# Fitting a nanobody to a phosphatase surface

The nanobody covers a patch of the target where a helix and several strands expose hydrophobic side chains, bordered by more polar loops. The target is a dual specificity phosphatase catalytic domain-containing protein from Neopterygii, possibly just one domain of it.

Target sequence: MGNGVNKVLPGLYLGNFKDARDREQLARHNITHILSIHDSAAPLLQEMTYLCIPAADLPTQNLTQYFKESISFMHESRLKGEGCLVHCTGHG

Starting nanobody: QVQLVESGGGLVQAGGSLRLSCAASGSISGSLLVGWYRQAPGKQRELVAAILFGIMTFYADSVKGRFTLSRDNAKNTVYLQMNSLKPEDTAVYYCNVMSSGSYWGQGTQVTVSS

Computed backbone of the complex, before any changes:
């Protein structure tokens, strides 16, 4: 149950859509920010702060325009001593 | 997924080196994550090395200092240089690209003999 996400930095996690809905895992890692990347990205959990990036379902999708905003979003949670989950639809 | 092709695996003695390549059929420089996972028999797939948001490089503790991730954007290719290989590094290595979805190659076998 607690093994769904991959920690890549203090306060930064990679996961899938299942992980993004798993309130117990999110709470265990003190995750308060969710960066969601998919074509229908939208906030799901009311208690979380979201950055939703609409992206085409293509392996060559260029997301460079979102990199700065994404890094800033992650930095916001880390400044508070909280965690950020980054996920897409098919990671897992 | 015909868009990612791994190569460079093989059989090598402990202490040896291999260089894995992942050739993509198109640009991957705009992808959220580009990296390598591995899966040993009977174990879960684990993240080995990755570039996130084009600039942030991660290495698993078990490979840090021995493995180096790099890429050549002109060739749409990601490399994993593996030095000082150990029998514990034996696994199938998969290239991974994360954008709106997660895309995987077919894997390349690395076998390190003692």
């Amino acid at each position: 149950m607690g093994n769904g996400v991959n920690k890549v930095l203090p306060g930064l996690y990679l996961g899938n859509f299942k992980d993004a809905r798993d309130r117990e895992q999110l709470a265990r890692h003190n995750i308060t920010h969710i960066l969601s990347i998919h074509d229908s990205a939208a906030p799901l959990l009311q208690e979380m702060t979201y950055l939703c990036i609409p992206a085409a379902d293509l392996p060559t999708q260029n997301l460079t325009q979102y990199f700065k905003e994404s890094i800033s979003f992650m930095h916001e949670s880390r400044l508070k001593g909280e965690g950020c989950l980054v996920h897409c639809t098919g990671h897992g | 997924q015909v868009q990612l092709v791994e190569s460079g695996g093989g059989l090598v003695q402990a202490g040896g080196s291999l260089r894995l390549s992942c050739a993509a059929s198109g640009s991957i420089s705009g992808s959220l994550l580009v990296g390598w996972y591995r899966q040993a028999p009977g174990k879960q797939r684990e993240l080995v090395a990755a570039i996130l948001f084009g600039i942030m490089t991660f290495y698993a503790d078990s490979v840090k200092g021995r493995f180096t991730l790099s890429r050549d954007n002109a060739k749409n290719t990601v490399y994993l240089q593996m030095n000082s290989l150990k029998p514990e590094d034996t696994a199938v290595y998969y290239c991974n690209v994360m954008s709106s979805g997660s895309y995987w190659g077919q894997g390349t076998q690395v076998t390190v003999s003692s």

Numbering is sequential along each chain, not by an antibody scheme. All structures and binding outcomes here come from computation, not measurement. Each step changes binder residues in the current lead, the best design so far.

## Step 1: G30S and S31A

Problem: In CDR1, G30 has a backbone hydrogen bond with target L63, and S31 grazes target P59 and F67. Are G30S and S31A bad news for binding?

Solution: No, the prediction is neutral, so the lead stays. S30 keeps the bond and meets target N62, while A31 only brushes F67. Small gains and losses seem to cancel.

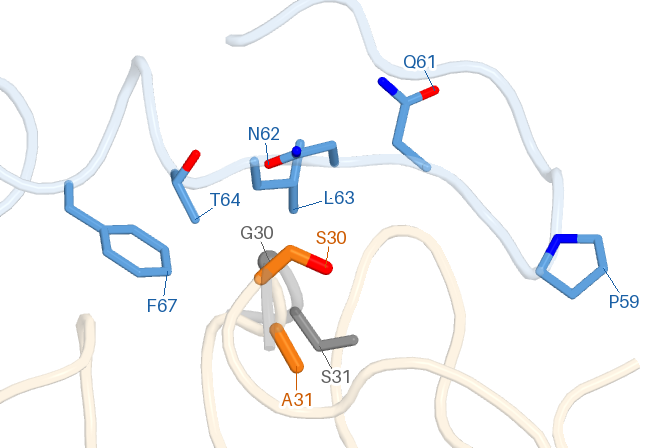
G30S and S31A near target N62, L63 and F67, with old side chains gray, new ones orange and target residues blue. Throughout, dashed lines are the polar contacts of just the one model drawn; the discussion ignores those that don't recur across predictions.

## Step 2: F58Y and S99N

Problem: F58 in CDR2 rests on target V8, and S99 in CDR3 hydrogen-bonds to the target's L58 backbone. Do F58Y and S99N do anything to binding?

Solution: Yes, they weaken predicted binding. The variant has no reliable pose, so contacts cannot explain the loss, though a hydroxyl may be unwelcome beside the nonpolar V8.

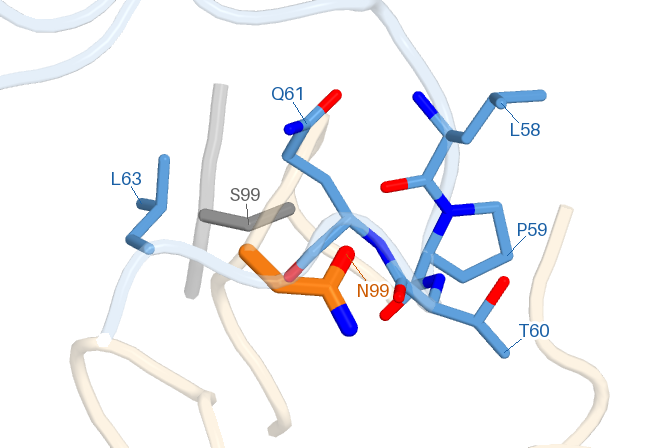
S99N, laid onto the earlier design's pose, near target L58, P59 and Q61.

## Step 3: I55G and S100E

Problem: I55 lies against target I71, and S100 hydrogen-bonds with target A56, D57 and T89. Which way, if any, do I55G and S100E move binding?

Solution: Sharply downward in the prediction, with no dependable pose. Glycine gives up a hydrophobic side chain, and glutamate may repel target D57; either could be responsible.

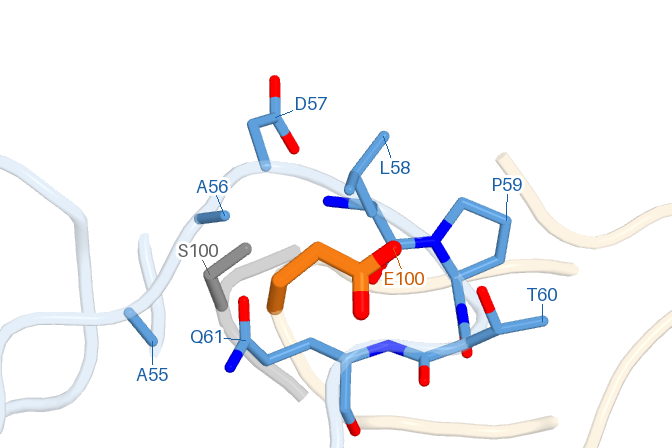
S100E, laid onto the earlier design's pose, near target A55, A56 and D57.

## Step 4: L32F, S99H and S100R

Problem: L32 touches target I37, while S99 and S100 bond to the target loop around D57. Are L32F, S99H and S100R tolerated without loss of affinity?

Solution: Yes, predicted affinity is about unchanged, and the lead stays. F32 still touches I37, H99 bonds to the target's Q61 backbone, and R100 forms salt bridges with target D39 and D57. These may merely offset the hydrogen bonds given up.

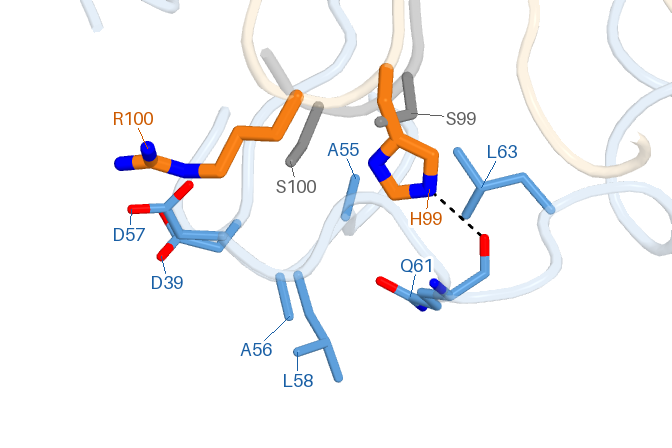
S100R and S99H near target D39, D57 and Q61.

## Step 5: L32F and S99R

Problem: L32 contacts target I37, and S99 the target's L58 backbone. If L32F and S99R are the only differences, does binding remain the same?

Solution: No, it is predicted to increase, and this becomes the current lead. F32 spreads across target I37, V86 and C88, while R99 bonds to the backbone of target L58, P59 and Q61. A broad ring and a long hydrogen-bond donor plausibly suit these sites, though their shares cannot be separated.

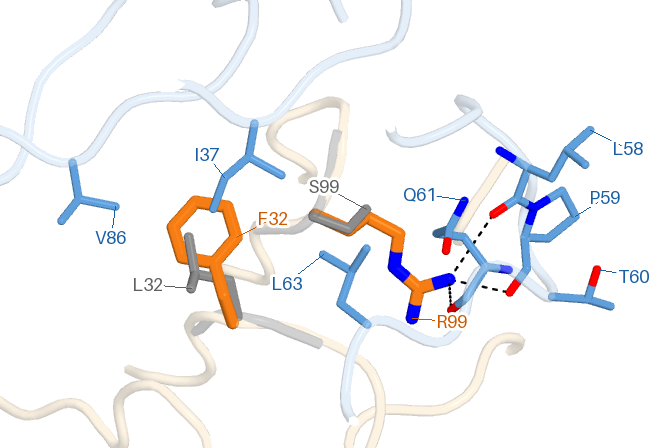
S99R and L32F near target I37, L58, P59, Q61 and V86.

## Step 6: S31Y and F32M

Problem: S31 skims target F67, and F32 covers target I37, V86 and C88. Would swapping in the S31Y, F32M variant improve our hit?

Solution: No, it is a predicted setback. Y31 hardly engages F67, and M32 trades C88 for target L63. Binder F53 also loses target I37 and V86, so a flexible methionine may support this cluster less well than a ring.

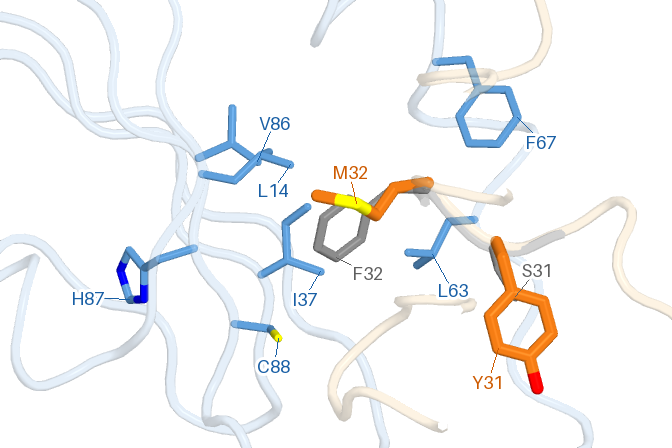
F32M and S31Y near target I37, L63, F67 and V86.

## Step 7: F32L, L52V and R99K

Problem: F32 sits on the target's strands, L52 touches target L14, and R99 bonds along the target's L58–Q61 backbone. Honestly, do F32L, L52V and R99K spell trouble?

Solution: Yes, modelled binding suffers. L32 misses target C88, V52 only grazes target V8, and K99 bonds to Q61 alone. Thinner contact at all these positions is the likely cause.

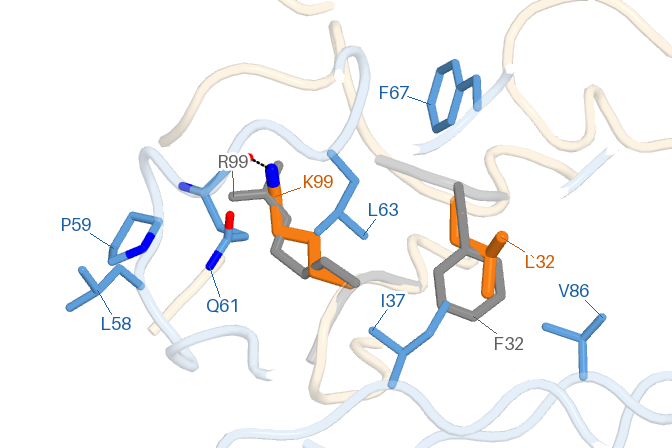
R99K and F32L near target I37, L58, Q61 and V86.

## Step 8: S31Y, G54E and S100N

Problem: S31 and G54 scarcely reach target F67, and S100 sits between target A55, D57 and T89. Do S31Y, G54E and S100N affect binding at all?

Solution: Yes, they strengthen predicted binding, and all three enter the current lead. E54 leans on F67, as binder F32 now does. N100 hydrogen-bonds to D57 and keeps the backbone bonds to T89. Y31 remains peripheral, so the other changes look the likelier contributors, though none is isolated.

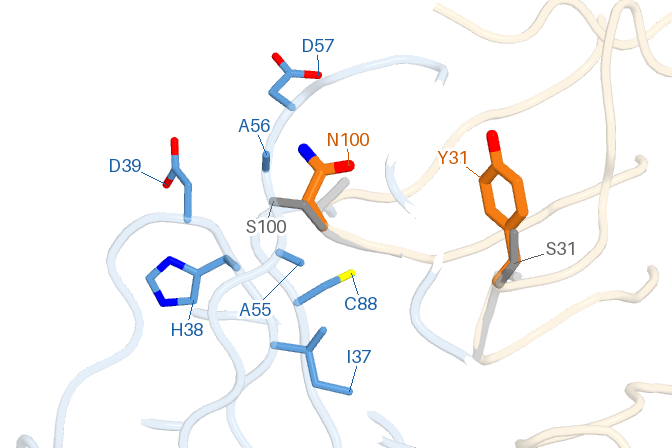
S100N and S31Y, with target A55, A56 and D57.

## Step 9: F58E and G101Q

Problem: F58 contacts target V8, and G101 lies loosely by target C88, T89 and G90. In what direction, if any, do F58E and G101Q shift binding?

Solution: Downward, by prediction. Q101 gains a hydrogen bond to target D57, but E58 sets a charge against target V8 and L9. Shedding water from that carboxylate may cost more than the bond repays.

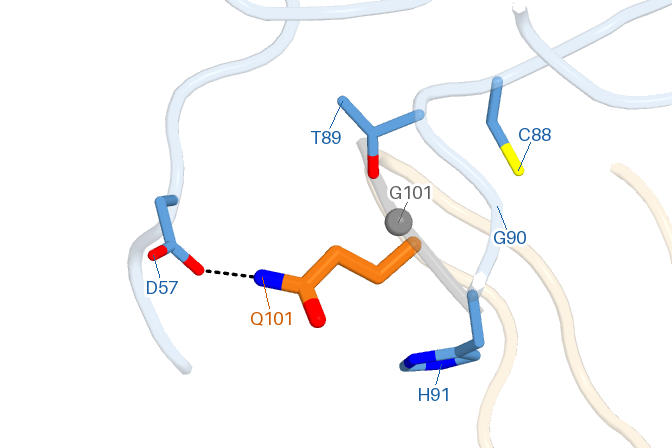
G101Q near target D57, C88 and T89.

## Step 10: L52I, F58L and Y103R

Problem: L52 now brushes target V8, F58 rests on it, and Y103 hydrogen-bonds to target D57. Are L52I, F58L and Y103R tolerated?

Solution: No, much predicted affinity is lost. I52 grazes target L12, L58 touches target V8 and L9, and R103 makes a salt bridge with D57. These contacts do not explain the drop, but binder F53 losing target I37 and V86 may contribute.

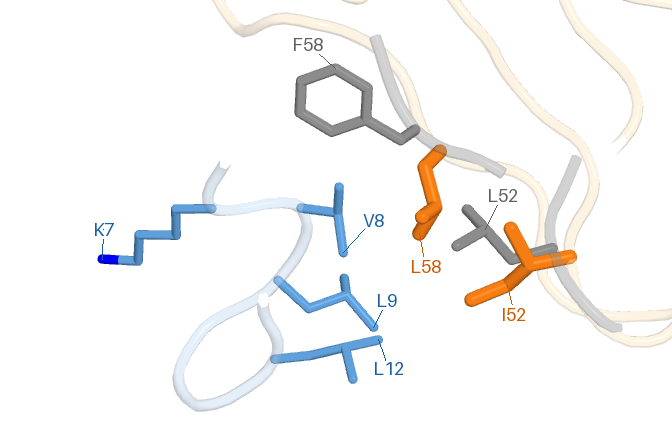
F58L and L52I near target V8, L9 and L12.

## Step 11: Y31A, L52Y and M98N

Problem: Y31 and L52 lightly touch target F67 and V8, respectively, while M98 lies on target L14 and C88. With Y31A, L52Y and M98N, does binding stay the same?

Solution: No, it is predicted to fall steeply, and no trustworthy pose emerges. Asparagine may suit the nonpolar site poorly, or Y52 may crowd the interface. Alanine at 31 seems less suspect, given step 1.

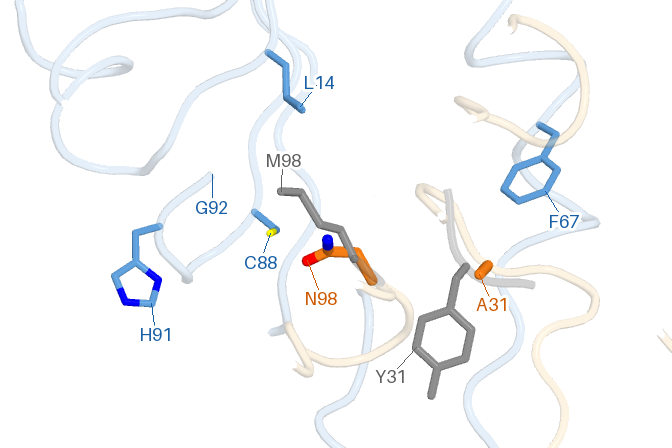
M98N and Y31A, laid onto the earlier design's pose, with target L14, F67 and C88.

## Step 12: F32Y, E54R and N100V

Problem: F32 touches target I37, F67, V86 and C88, E54 touches F67, and N100 bonds to target D57. Would the F32Y, E54R, N100V variant make a better hit?

Solution: No, the model marks a setback. Y32 keeps those partners and R54 adds a bond to target T64, but V100 cannot bond to D57 through its side chain. That loss, or a hydroxyl among nonpolar residues, may be the cost.

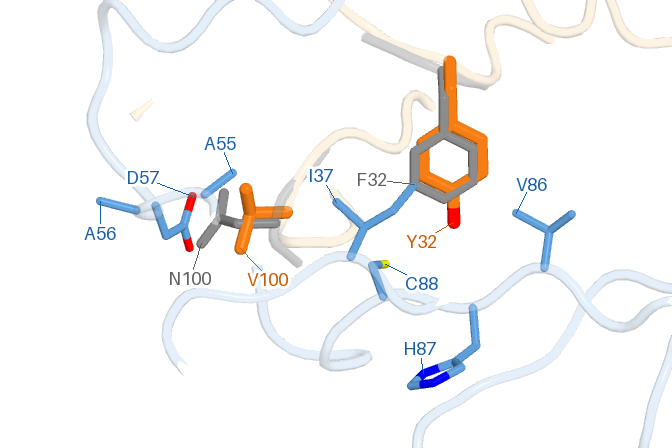
N100V and F32Y near target I37, D57 and V86.

## Step 13: F53L and N100Y

Problem: F53 spans the target's helix and strands, and N100 bonds to target D57 and T89. Are F53L and N100Y bad news?

Solution: Yes, predicted binding suffers badly. L53 holds the helix but lets go of target L35, I37 and V86. Y100 reaches target D39 but drops the D57 bond. Leucine seems too small to bridge the patch, though tyrosine may share the blame.

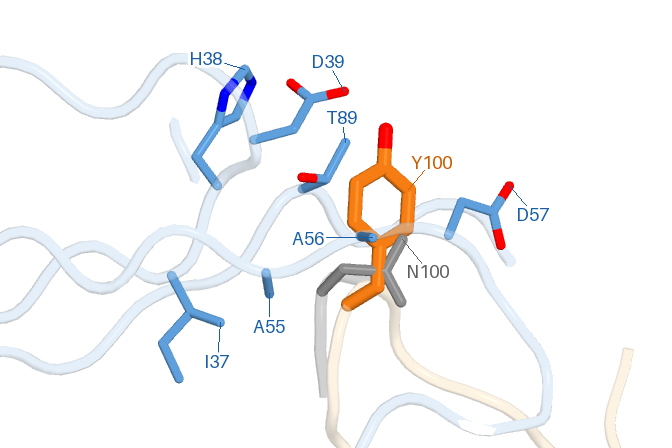
N100Y near target D39, D57 and T89.

## Step 14: Y31L, F32Y and E54Q

Problem: Y31 grazes target F67, E54 presses on it, and F32 links it to target I37, V86 and C88. Do Y31L, F32Y and E54Q make any difference?

Solution: Yes, they greatly weaken computed binding. L31 stays marginal and Q54 keeps F67, but Y32 leaves V86 and C88 and bonds to target S70. Binder F53 also loses I37 and V86, suggesting a disturbed hydrophobic cluster.

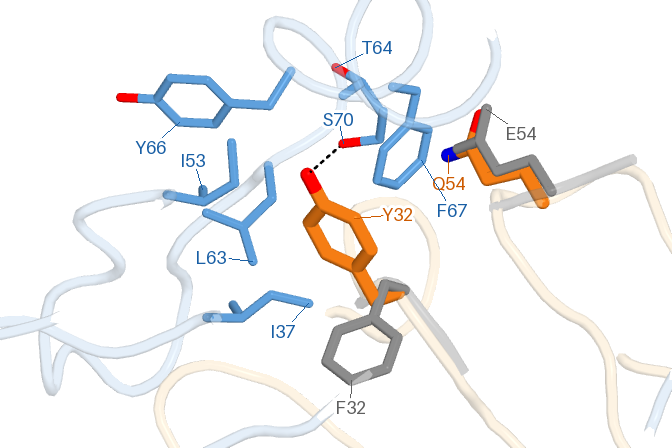
F32Y and E54Q near target I37, F67 and S70.

## Step 15: F58P, R99N and G101S

Problem: F58 touches target V8, R99 bonds to the target's L58 and Q61 backbone, and G101 skirts target T89. Where do F58P, R99N and G101S send binding?

Solution: Predicted binding stays about level, and the lead is kept. P58 meets target L9, N99 bonds to the backbone of L58, P59 and Q61, and S101 bonds to target D57. Asparagine can apparently cover for arginine here, which casts suspicion on F58Y in step 2.

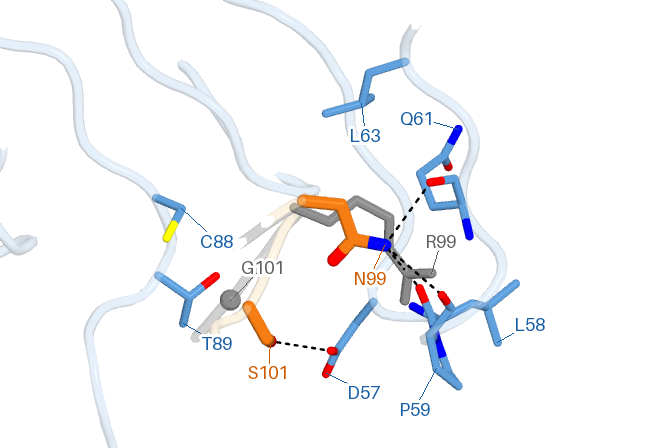
R99N and G101S near target D57, L58, P59 and Q61.

## Step 16: F58Y and G101S

Problem: F58 lies on target V8, and G101 barely meets target C88, T89 and G90. Does affinity survive F58Y and G101S?

Solution: No, predicted affinity drops heavily. Y58 still touches V8, S101 makes only faint contact, and binder G30 loses its bond with target L63. Steps 2 and 15 point toward the tyrosine, although its contacts do not show why.

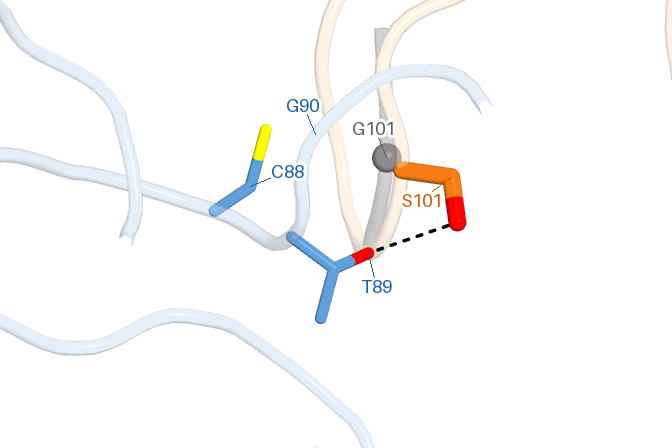
G101S beside target C88, T89 and G90.

## Step 17: F32L and E54G

Problem: F32 covers target I37, F67, V86 and C88, and E54 also touches F67. If only F32L and E54G differ, is binding the same?

Solution: No, a large decrease is predicted. L32 touches just target I37 and L63, and G54 hardly reaches F67. Restoring these starting residues loosens the packing, suggesting that at least one of the replacements matters.

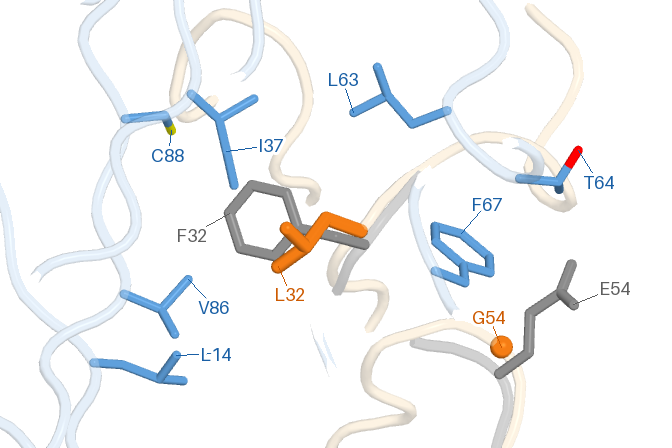
F32L and E54G near target I37, L63, F67 and V86.

## What this target wants

The best design comes from step 8 and carries S31Y, L32F, G54E, S99R and S100N. It has a confidently modelled interface and is predicted to bind far better than the start.

Final nanobody: QVQLVESGGGLVQAGGSLRLSCAASGSISGYFLVGWYRQAPGKQRELVAAILFEIMTFYADSVKGRFTLSRDNAKNTVYLQMNSLKPEDTAVYYCNVMRNGSYWGQGTQVTVSS

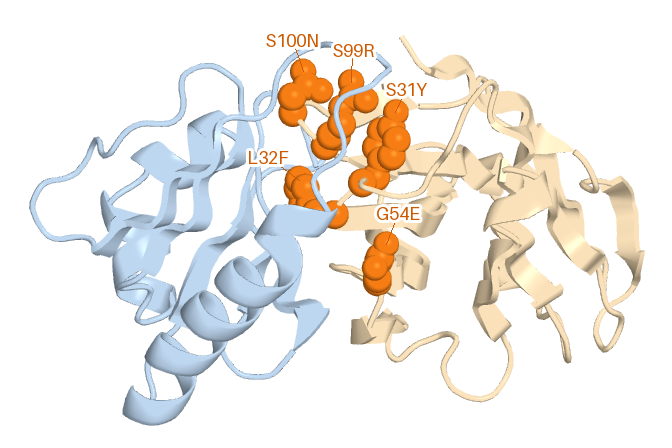
The final complex, with the target pale blue, the binder pale orange and side chains that differ from the start as orange spheres.

The predictions favor phenylalanines at binder positions 32 and 53, filling the hydrophobic patch around target I37, F67 and V86. Nonpolar I55, M56, F58 and M98 extend that cover, and E54 adds packing against target F67. Along the target's D57–Q61 loop, they favor hydrogen-bond donors: arginine, or perhaps asparagine, at 99, compact asparagine at 100 and tyrosine at 103.

They disfavor smaller side chains at 32 and 53, tyrosine at 32 or 58, glutamate at 58 or 100, and loss of hydrophobic bulk at 55 or 98. Because every step combines changes, these preferences are inferences. Added salt bridges bring no predicted gain in these variants, so preserving the hydrophobic packing appears to come first.